# Mutating an antibody Fv against a DUF2513 domain-containing protein

The target was a DUF2513 domain-containing protein from Pseudomonadaceae.

Target sequence: MRRDMELIRVIMLKLEDWDKSPSSIISSPDIGEDFPIEGFTPEQVEYHYKLIVDKGWIDTGGFPVRFGYFYFRALTDEGHDFVDSVRDEEVWAMTRDGAKKAGTFTLDLLGQLAKGFAKKQIEKHTGIEL

Starting heavy (HC) and light (LC) variable domains, each numbered sequentially: VH: QVQLLQSGAELVRPGSSVKISCKASGYTFTSGRMHWVKQRPGQGLEWIGQISPKSGKTHYNGNFRDKATLTADKSSSTAYMHLSSLTSEDSAVYFCARLPNIKINSAYWGQGTLVTVSA VL: DIQMTQSPASLSVSVGETVTITCRASENIFGKLIWYQQKQGKSPQLLVYASLPYVDGVPSRFSGSGSGTQYSLKINSLQSEDFGSYYCQHDLPGTVTFGAGTKLEIK

Backbone model:
């Protein structure tokens, strides 16, 4: 199954928007069924959730993640950095285009590009060199 | 009004099998998982497993993996539990239940089905 | 699997008393604990989900508390209709485990 950058972003944005206490944990035996995303199959959601967990962008509360199982306590600092960067549509467009031009799509590369383009946008708007 | 109506009591011989039904009404059958729970006389509750009526996917307590088989029929809004190779240890009341999850803050239990296994 | 240790196994108490029933999980369950009441010959009924009193008709005298591995159900000023059995359950995916139960009897 190929990585889909749009799905990574949508999952992360939806997790950030979840109205829950940061100390509680949400759990489900089937993320594809309980966390559906329009335009994507349950299998795609399961696969990308696992990629996000393996990258360390979400805190599962210390539970081992089985394929298809869903655990979510909070975004990690790295997860927040990604979401804060790509929430803006222009930063996301540049991030996605940069990944396409690189010809490879890893979460590491996606995160690095998102951070870089978010930094450039802040510098452009504030005049502060970071 | 939510109801889970289970099939009637069963008196069966050792080594046989039984199929218990659980007909749901008053809610969208595919909106949540159906759980099955065993309670022996004078004893506590023991979780057997769950099924998603939407996908047919199941999760079992390991103690029941070779004992119970869960199925669901969307067209009749009915969940089923098949118990095989019955022994006296299987004599119990069996409940179907819709337990709370992250989207539903309520629980609904069937009335229970008594299964008696005797020689 | 997560083990649930519920105590006490039984209590003999009078109407008007306050009781506390406890559940200890073998590992952190992050507040995902459910309390049920079961009257003799009846199906279990939901009392408390995640330390909040749930369900239409659950009296305010029932309250849940706890975190980590230690959880409690408190019943203030017991009424005659409160006698029966009480069970805790964790709500984590995979397997579901109930506590062994607490039988609450009239003294």
């Amino acid at each position: 199954m190929r990585r889909d950058m749009e799905l990574i972003r949508v999952i992360m944005l939806k997790l950030e928007d979840w109205d829950k206490s940061p100390s509680s944990i949400i759990s489900s035996p089937d993320i594809g069924e309980d966390f559906p995303i329009e335009g994507f199959t349950p299998e795609q959601v399961e696969y990308h959730y696992k990629l996000i967990v393996d990258k360390g962008w979400i805190d599962t509360g210390g539970f081992p993640v089985r394929f298809g199982y869903f655990y979510f306590r909070a975004l990690t600092d790295e997860g927040h950095d990604f979401v804060d960067s790509v929430r803006d549509e222009e930063v996301w467009a540049m991030t996605r285009d940069g990944a396409k031009k690189a010809g490879t799509f890893t979460l590491d590369l996606l995160g690095q590009l998102a951070k870089g383009f978010a930094k450039k946008q802040i510098e452009k708007h504030t005049g502060i060199e970071l | 009004q939510v109801q889970l109506l289970q099939s009637g009591a069963e008196l069966v011989r050792p080594g046989s099998s039984v199929k218990i039904s659980c007909k749901a009404s008053g809610y969208t059958f595919t909106s949540g998982r159906m759980h099955w729970v065993k309670q022996r006389p004078g004893q506590g509750l023991e979780w057997i497993g769950q099924i998603s009526p939407k996908s047919g996917k199941t999760h079992y307590n390991g103690n029941f993996r070779d004992k119970a088989t869960l199925t669901a029929d969307k067209s009749s809004s009915t969940a089923y539990m098949h118990l095989s190779s019955l022994t006296s240890e299987d004599s119990a009341v069996y409940f179907c239940a819709r337990l709370p999850n992250i989207k539903i803050n309520s629980a609904y239990w069937g009335q229970g089905t008594l299964v008696t296994v005797s020689a | 699997d997560i083990q649930m240790t519920q105590s006490p196994a039984s209590l003999s108490v009078s109407v008007g008393e306050t009781v506390t029933i406890t559940c200890r999980a073998s590992e952190n369950i992050f507040g995902k604990l459910i309390w049920y009441q079961q009257k003799q010959g009846k199906s279990p009924q939901l009392l408390v989900y995640a330390s909040l009193p749930y369900v239409d008709g659950v009296p305010s005298r029932f309250s849940g508390s706890g975190s980590g591995t230690q959880y409690s159900l408190k019943i203030n000023s017991l009424q005659s209709e409160d006698f029966g059995s009480y069970y805790c359950q964790h709500d984590l995916p995979g397997t579901v485990t109930f506590g062994a139960g607490t039988k609450l009897e009239i003294k």

Every structure and binding effect described here was predicted by computation, not measured.

## Step 1. HC K57H and LC N28L

Predicted binding after HC K57H and LC N28L was worse than that of the template, the starting design, which was kept. HC K57 had formed a salt bridge with target D30, whereas LC N28 had only grazed target F63. The variant could not be placed reliably, but a shorter, mostly neutral histidine would plausibly be a poorer partner for aspartate.

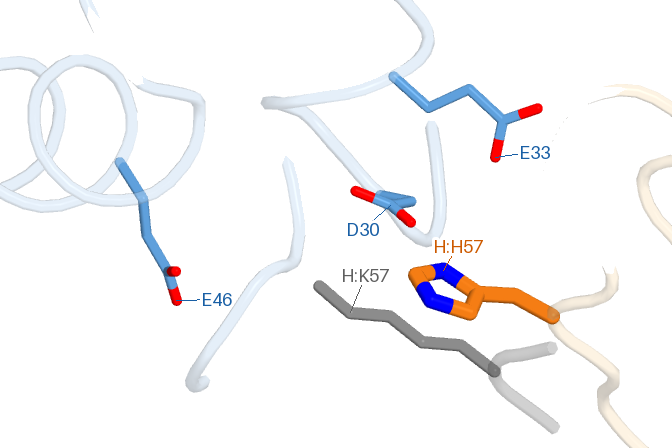
HC K57H near target D30, E33 and E46, with the old side chain in gray, the new one in orange and target residues in blue. Dashes in these pictures mark polar contacts in a single prediction; some don't hold up in repeat predictions, and the text doesn't count them.

## Step 2. HC K57R, LC K32T and LC L92I

If HC K57R, LC K32T and LC L92I were made, binding would, by prediction, be essentially unchanged, so the template stayed. Arginine preserved the positive charge and the salt bridge to target D30. LC I92 rested against target F63 as leucine had, while LC position 32 exchanged target I25 for F63.

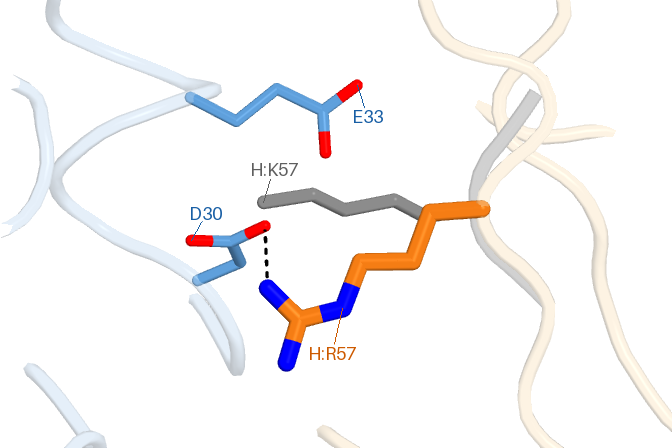
HC K57R with target D30 and E33, the old binder overlaid on the new pose.

## Step 3. HC S55E, H59L and I102L

HC S55E, H59L and I102L were computed against the template; the outcome was negative for binding, and they were dropped. HC S55 had hydrogen-bonded to target E33, HC H59 had lain against target P29, and HC I102 against target W18 and I26. No dependable pose emerged. Glutamate beside E33 may have been repelled, although the leucines could also have contributed.

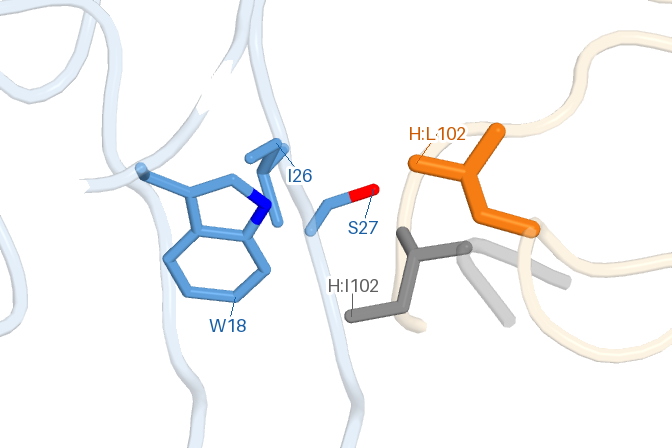
HC I102L near target W18, I26 and S27, the variant overlaid on the earlier pose.

## Step 4. HC S52M, HC S55I, LC L92S and LC P93N

Modelled binding after HC S52M and S55I with LC L92S and P93N was weaker than that of the template, which remained. Both HC serines had hydrogen-bonded to target E33, which their hydrophobic replacements could not do. LC L92 had contacted target F63, and LC P93 target S27, S28, P29 and Y71. With the variant's pose uncertain, these possible losses could not be separated.

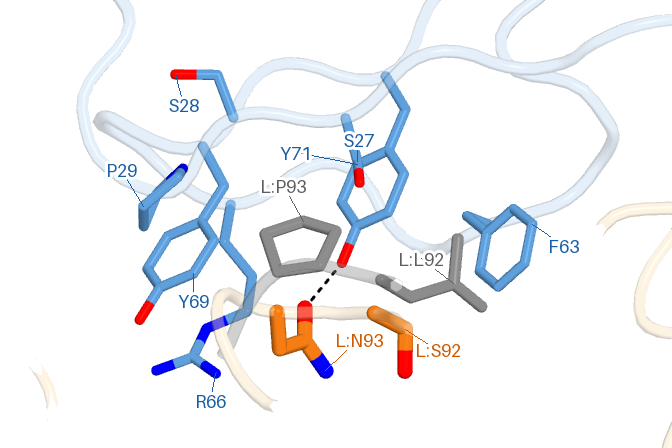
LC P93N and L92S near target S27, S28, P29, F63, R66, Y69 and Y71.

## Step 5. HC S55Y, HC I102P, HC I104D and LC L52D

With HC S55Y, I102P and I104D and LC L52D, binding was expected to be compromised, and the template was retained. The first two altered residues touching target E33 and the W18/I26 patch, respectively. The others placed aspartates at positions without stable contacts, perhaps unfavorably for so acidic a site. No reliable pose was available to test this.

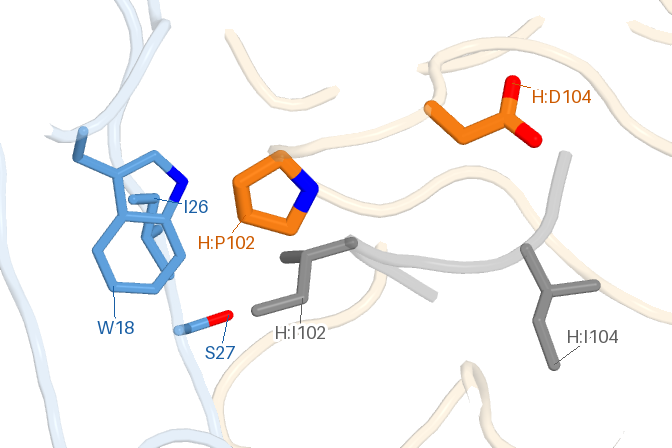
HC I102P and I104D near target W18, I26 and S27.

## Step 6. HC K54R, LC G31D, LC K32N and LC P53K

For HC K54R with LC G31D, K32N and P53K, the computed outcome was positive for binding, and the variant became the template. LC positions 31 and 53 had lacked stable contacts; now LC D31 hydrogen-bonded to target S23 and LC K53 formed a salt bridge with target D19. LC N32 replaced lysine's packing on target I25 with a hydrogen bond to its backbone, and LC F30 also bonded to that backbone.

These polar bonds to the target's loops probably outweighed losses elsewhere. HC R54 only brushed target G32 and E33, where lysine had packed against E33, and HC R33 lost its salt bridge to that glutamate.

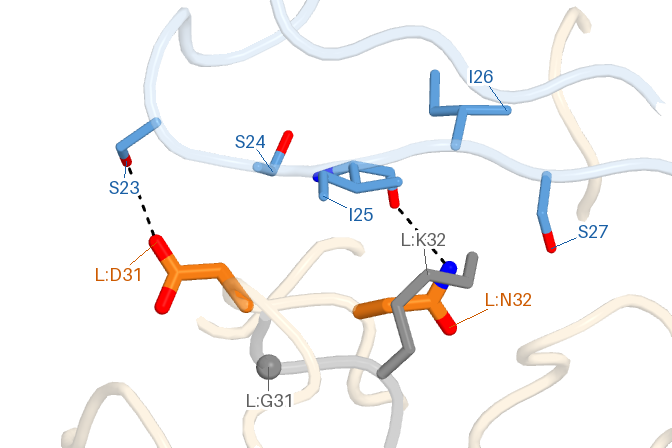
LC K32N and G31D with target S23, S24, I25, I26 and S27.

## Step 7. HC G32F and LC P93G

Predicted binding after HC G32F and LC P93G was better than that of the template, and both were carried forward. LC P93 had packed against target Y71 and bonded to it through the backbone. Glycine instead made a backbone hydrogen bond to target strand residue S27, while LC D91 lost its own. Glycine's flexibility may have eased this approach. HC H59 gained a hydrogen bond to target D30. HC position 32 had no stable contact in either form, leaving its contribution unknown.

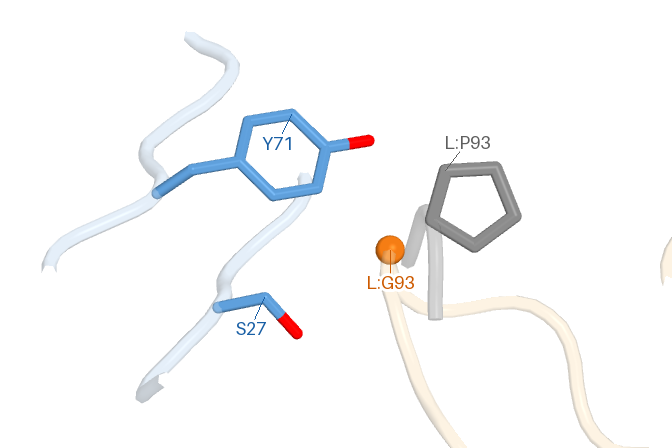
LC P93G with target S27 and Y71.

## Step 8. HC R33Y and I102M

Were HC R33Y and I102M introduced, predicted binding would suffer, so neither was adopted. In the template, HC R33 formed salt bridges with target D30, E33 and D34. Tyrosine packed against E33 and D34 and hydrogen-bonded to D34, but offered no charge. HC M102 only skimmed target S24, I25 and I26, where isoleucine had packed against S24 and I26. Either loss could have explained the decline.

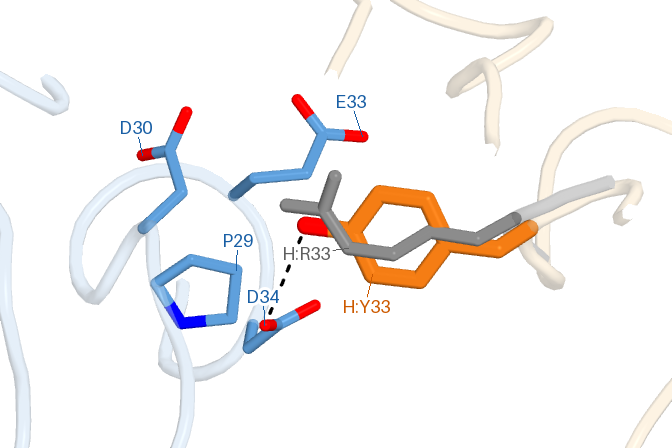
HC R33Y with target P29, D30, E33 and D34.

## Step 9. HC S55K, HC I102P and LC V55A

The computed effect of HC S55K, HC I102P and LC V55A on binding was negative, leaving the template in place. HC position 55 traded its hydrogen bond to target E33 for a salt bridge with target E43. HC P102 contacted target W18 and I26 instead of S24 and I26, and LC position 55 stayed out of contact. Hydrogen bonds from HC H59 to target D30 and from LC D31 to target S23 disappeared, possibly offsetting the new ion pair.

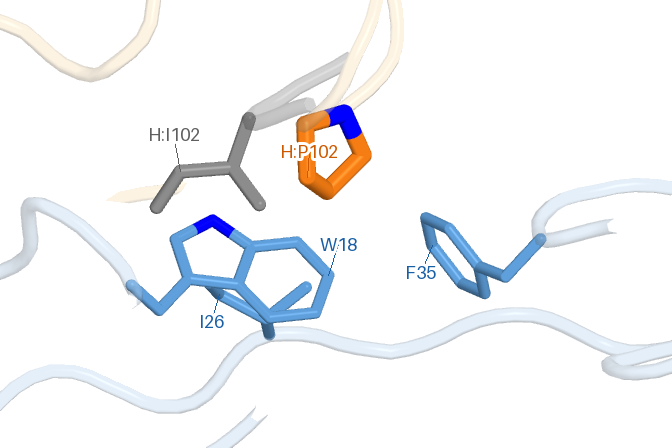
HC I102P with target W18, I26 and F35, the old binder overlaid on the new pose.

## Step 10. HC R33Q, HC R54Y, LC F30V and LC G93F

After HC R33Q and R54Y with LC F30V and G93F, modelled binding was far worse than that of the template, which was kept. Two arginines facing the target's acidic residues were neutralized. Valine offered less surface than LC F30, which had covered target S24, I25 and F63, and phenylalanine added bulk where LC G93 had met target S27. All were plausible liabilities, but no trustworthy pose was obtained.

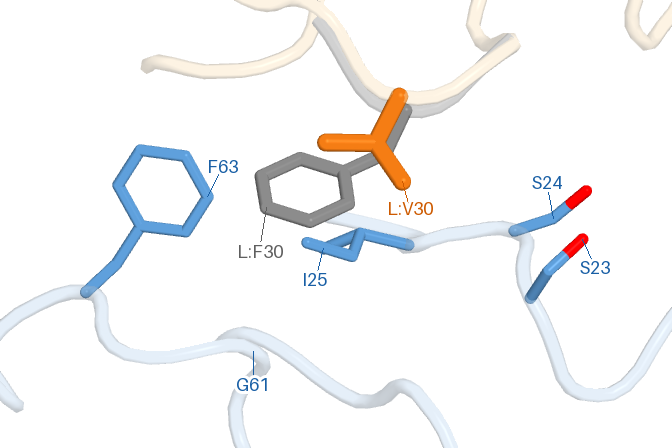
LC F30V near target S23, S24, I25, G61 and F63.

## Step 11. HC S55K, HC I102P and LC L52Y

If HC S55K, HC I102P and LC L52Y were combined, binding would be expected to weaken, and the set was discarded. In a shifted pose, HC K55 formed salt bridges with target D30 and E46 in place of serine's bond to E33. HC P102 again contacted target W18 and I26, and LC Y52 made a marginal new contact with target K20 and S21. The hydrogen bonds lost in step 9 were again absent, as was the salt bridge between HC R33 and target D30.

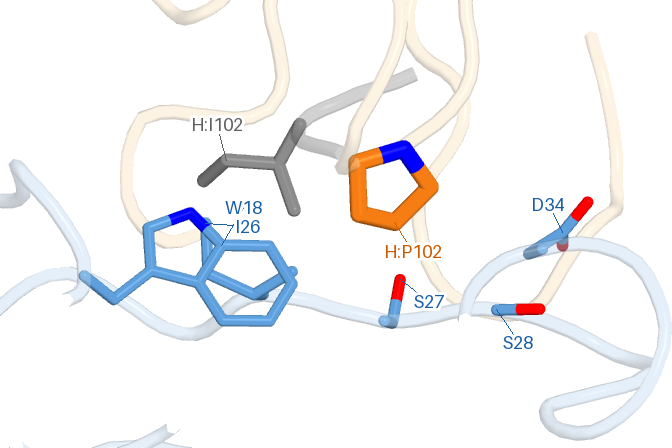
HC I102P with target W18, I26, S27, S28 and D34, the old binder overlaid on the new pose.

## Step 12. HC S55K, HC N105Y and LC Y54L

Computed against the template, HC S55K, HC N105Y and LC Y54L were positive for binding, and this variant took over. The pose shifted, and HC K55 again paired with target D30 and E46, while HC R33 and H59 lost their bonds to D30. HC N101 now packed against target D34, and HC I102 against target W18.

Lysine suited this acidic surface, but the same salt bridges had appeared in step 11, so they alone could not explain the gain. Retaining HC I102 may have mattered, as may indirect effects from HC Y105 and LC L54, neither of which steadily touched the target.

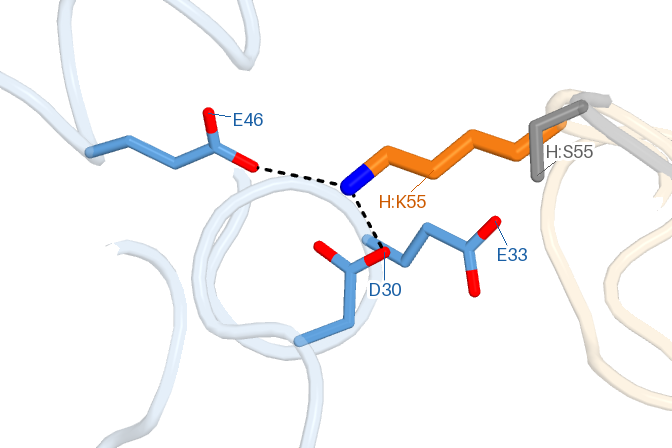
HC S55K with target D30, E33 and E46, the old binder overlaid on the new pose.

## Step 13. HC I102P, LC F30Y, LC D31G and LC G93K

Predicted binding after HC I102P with LC F30Y, D31G and G93K was much poorer than that of the template, which stood. HC I102 had contacted target W18, S28, D34 and F70; proline touched W18 and I26. LC Y30 preserved phenylalanine's contacts. LC G31, however, forfeited the hydrogen bond to target S24, and LC K93 lay against target F63 without glycine's bond to S27. These missing hydrogen bonds were plausible causes.

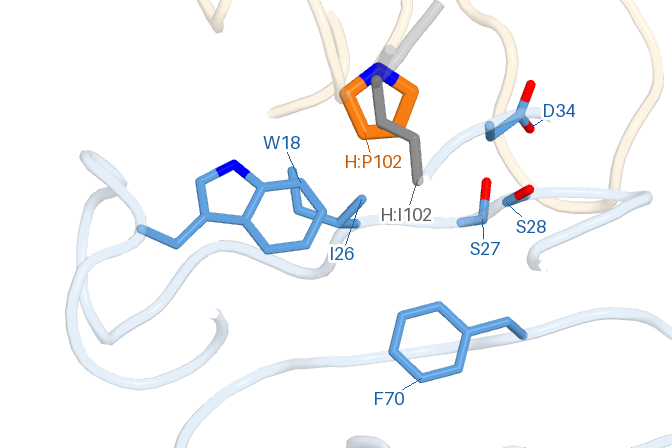
HC I102P with target W18, I26, S27, S28, D34 and F70.

## Step 14. HC I102P and LC V96A

With HC I102P and LC V96A, binding was predicted to be about the same, and the template was not replaced. Proline kept target W18 and D34, exchanging S28 and F70 for I26. LC position 96 remained out of contact, while LC L92 gained contact with target F63. Proline thus appeared tolerable here, suggesting that the accompanying mutations drove the decline in step 13.

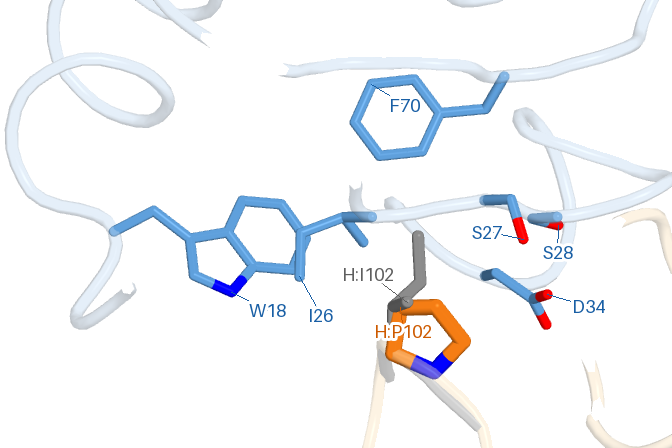
HC I102P with target W18, I26, S27, S28, D34 and F70.

## Step 15. HC R54K, N101S, I102P and I104D

For HC R54K, N101S, I102P and I104D, the computed outcome was strongly negative for binding, and none was kept. HC R54 had formed salt bridges with target D30, E33 and E43; lysine merely packed against E33. HC S101 lost asparagine's contact with target D34, HC P102 touched target W18, I26 and F35, and HC position 104 still had no stable contact. HC K103 also lost its hydrogen bonds to the backbone of target E33 and D34. Both the ionic network and the CDR-H3 fit appeared disrupted.

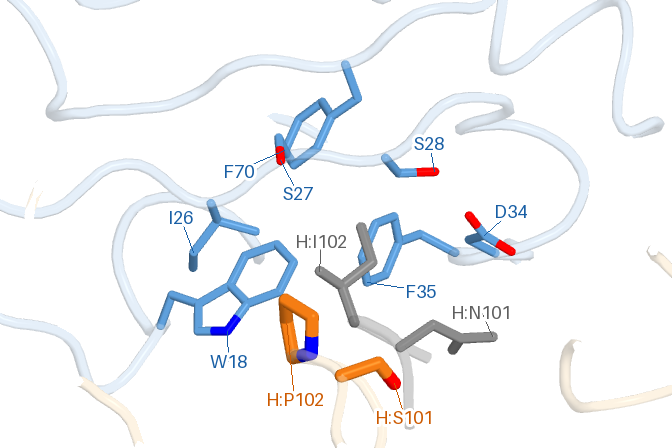
HC I102P and N101S with target W18, I26, S27, S28, D34, F35 and F70.

## The resulting design and the target's preferences

The best design came from step 12 and carried HC G32F, K54R, S55K and N105Y with LC G31D, K32N, P53K, Y54L and P93G. Its predicted binding was far better than at the start, with moderate confidence in the modelled interface.

Final sequences: VH: QVQLLQSGAELVRPGSSVKISCKASGYTFTSFRMHWVKQRPGQGLEWIGQISPRKGKTHYNGNFRDKATLTADKSSSTAYMHLSSLTSEDSAVYFCARLPNIKIYSAYWGQGTLVTVSA VL: DIQMTQSPASLSVSVGETVTITCRASENIFDNLIWYQQKQGKSPQLLVYASLKLVDGVPSRFSGSGSGTQYSLKINSLQSEDFGSYYCQHDLGGTVTFGAGTKLEIK

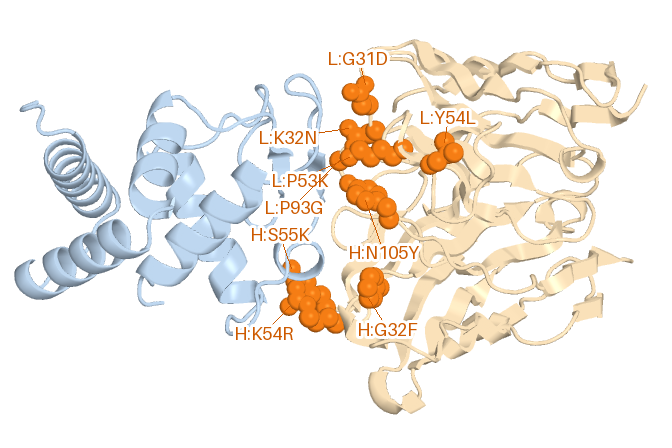
The final complex, with the target in pale blue, the binder in pale orange and side chains differing from the start as orange spheres.

Because mutations came in groups, the preferences of individual positions remained inferences. The predictions favored positive charge against target D30 and the helical residues E33, D34, E43 and E46, supplied by arginines at HC 33 and 54 and lysine at HC 55. They also favored a compact hydrophobic residue at HC 102 against target W18, with HC N101 and K103 holding the region around target D34.

On the light chain, they favored an aromatic at position 30 against target I25 and F63, and short polar side chains at 31 and 32 bonding to target S24 and the I25 backbone. Lysine at LC 53 suited target D19, and glycine at LC 93 suited target S27. The predictions argued against sets of mutations that neutralized the HC arginines, added acidic residues to the HC loops, stripped the side chain from LC 31 or replaced LC G93 with a bulky residue.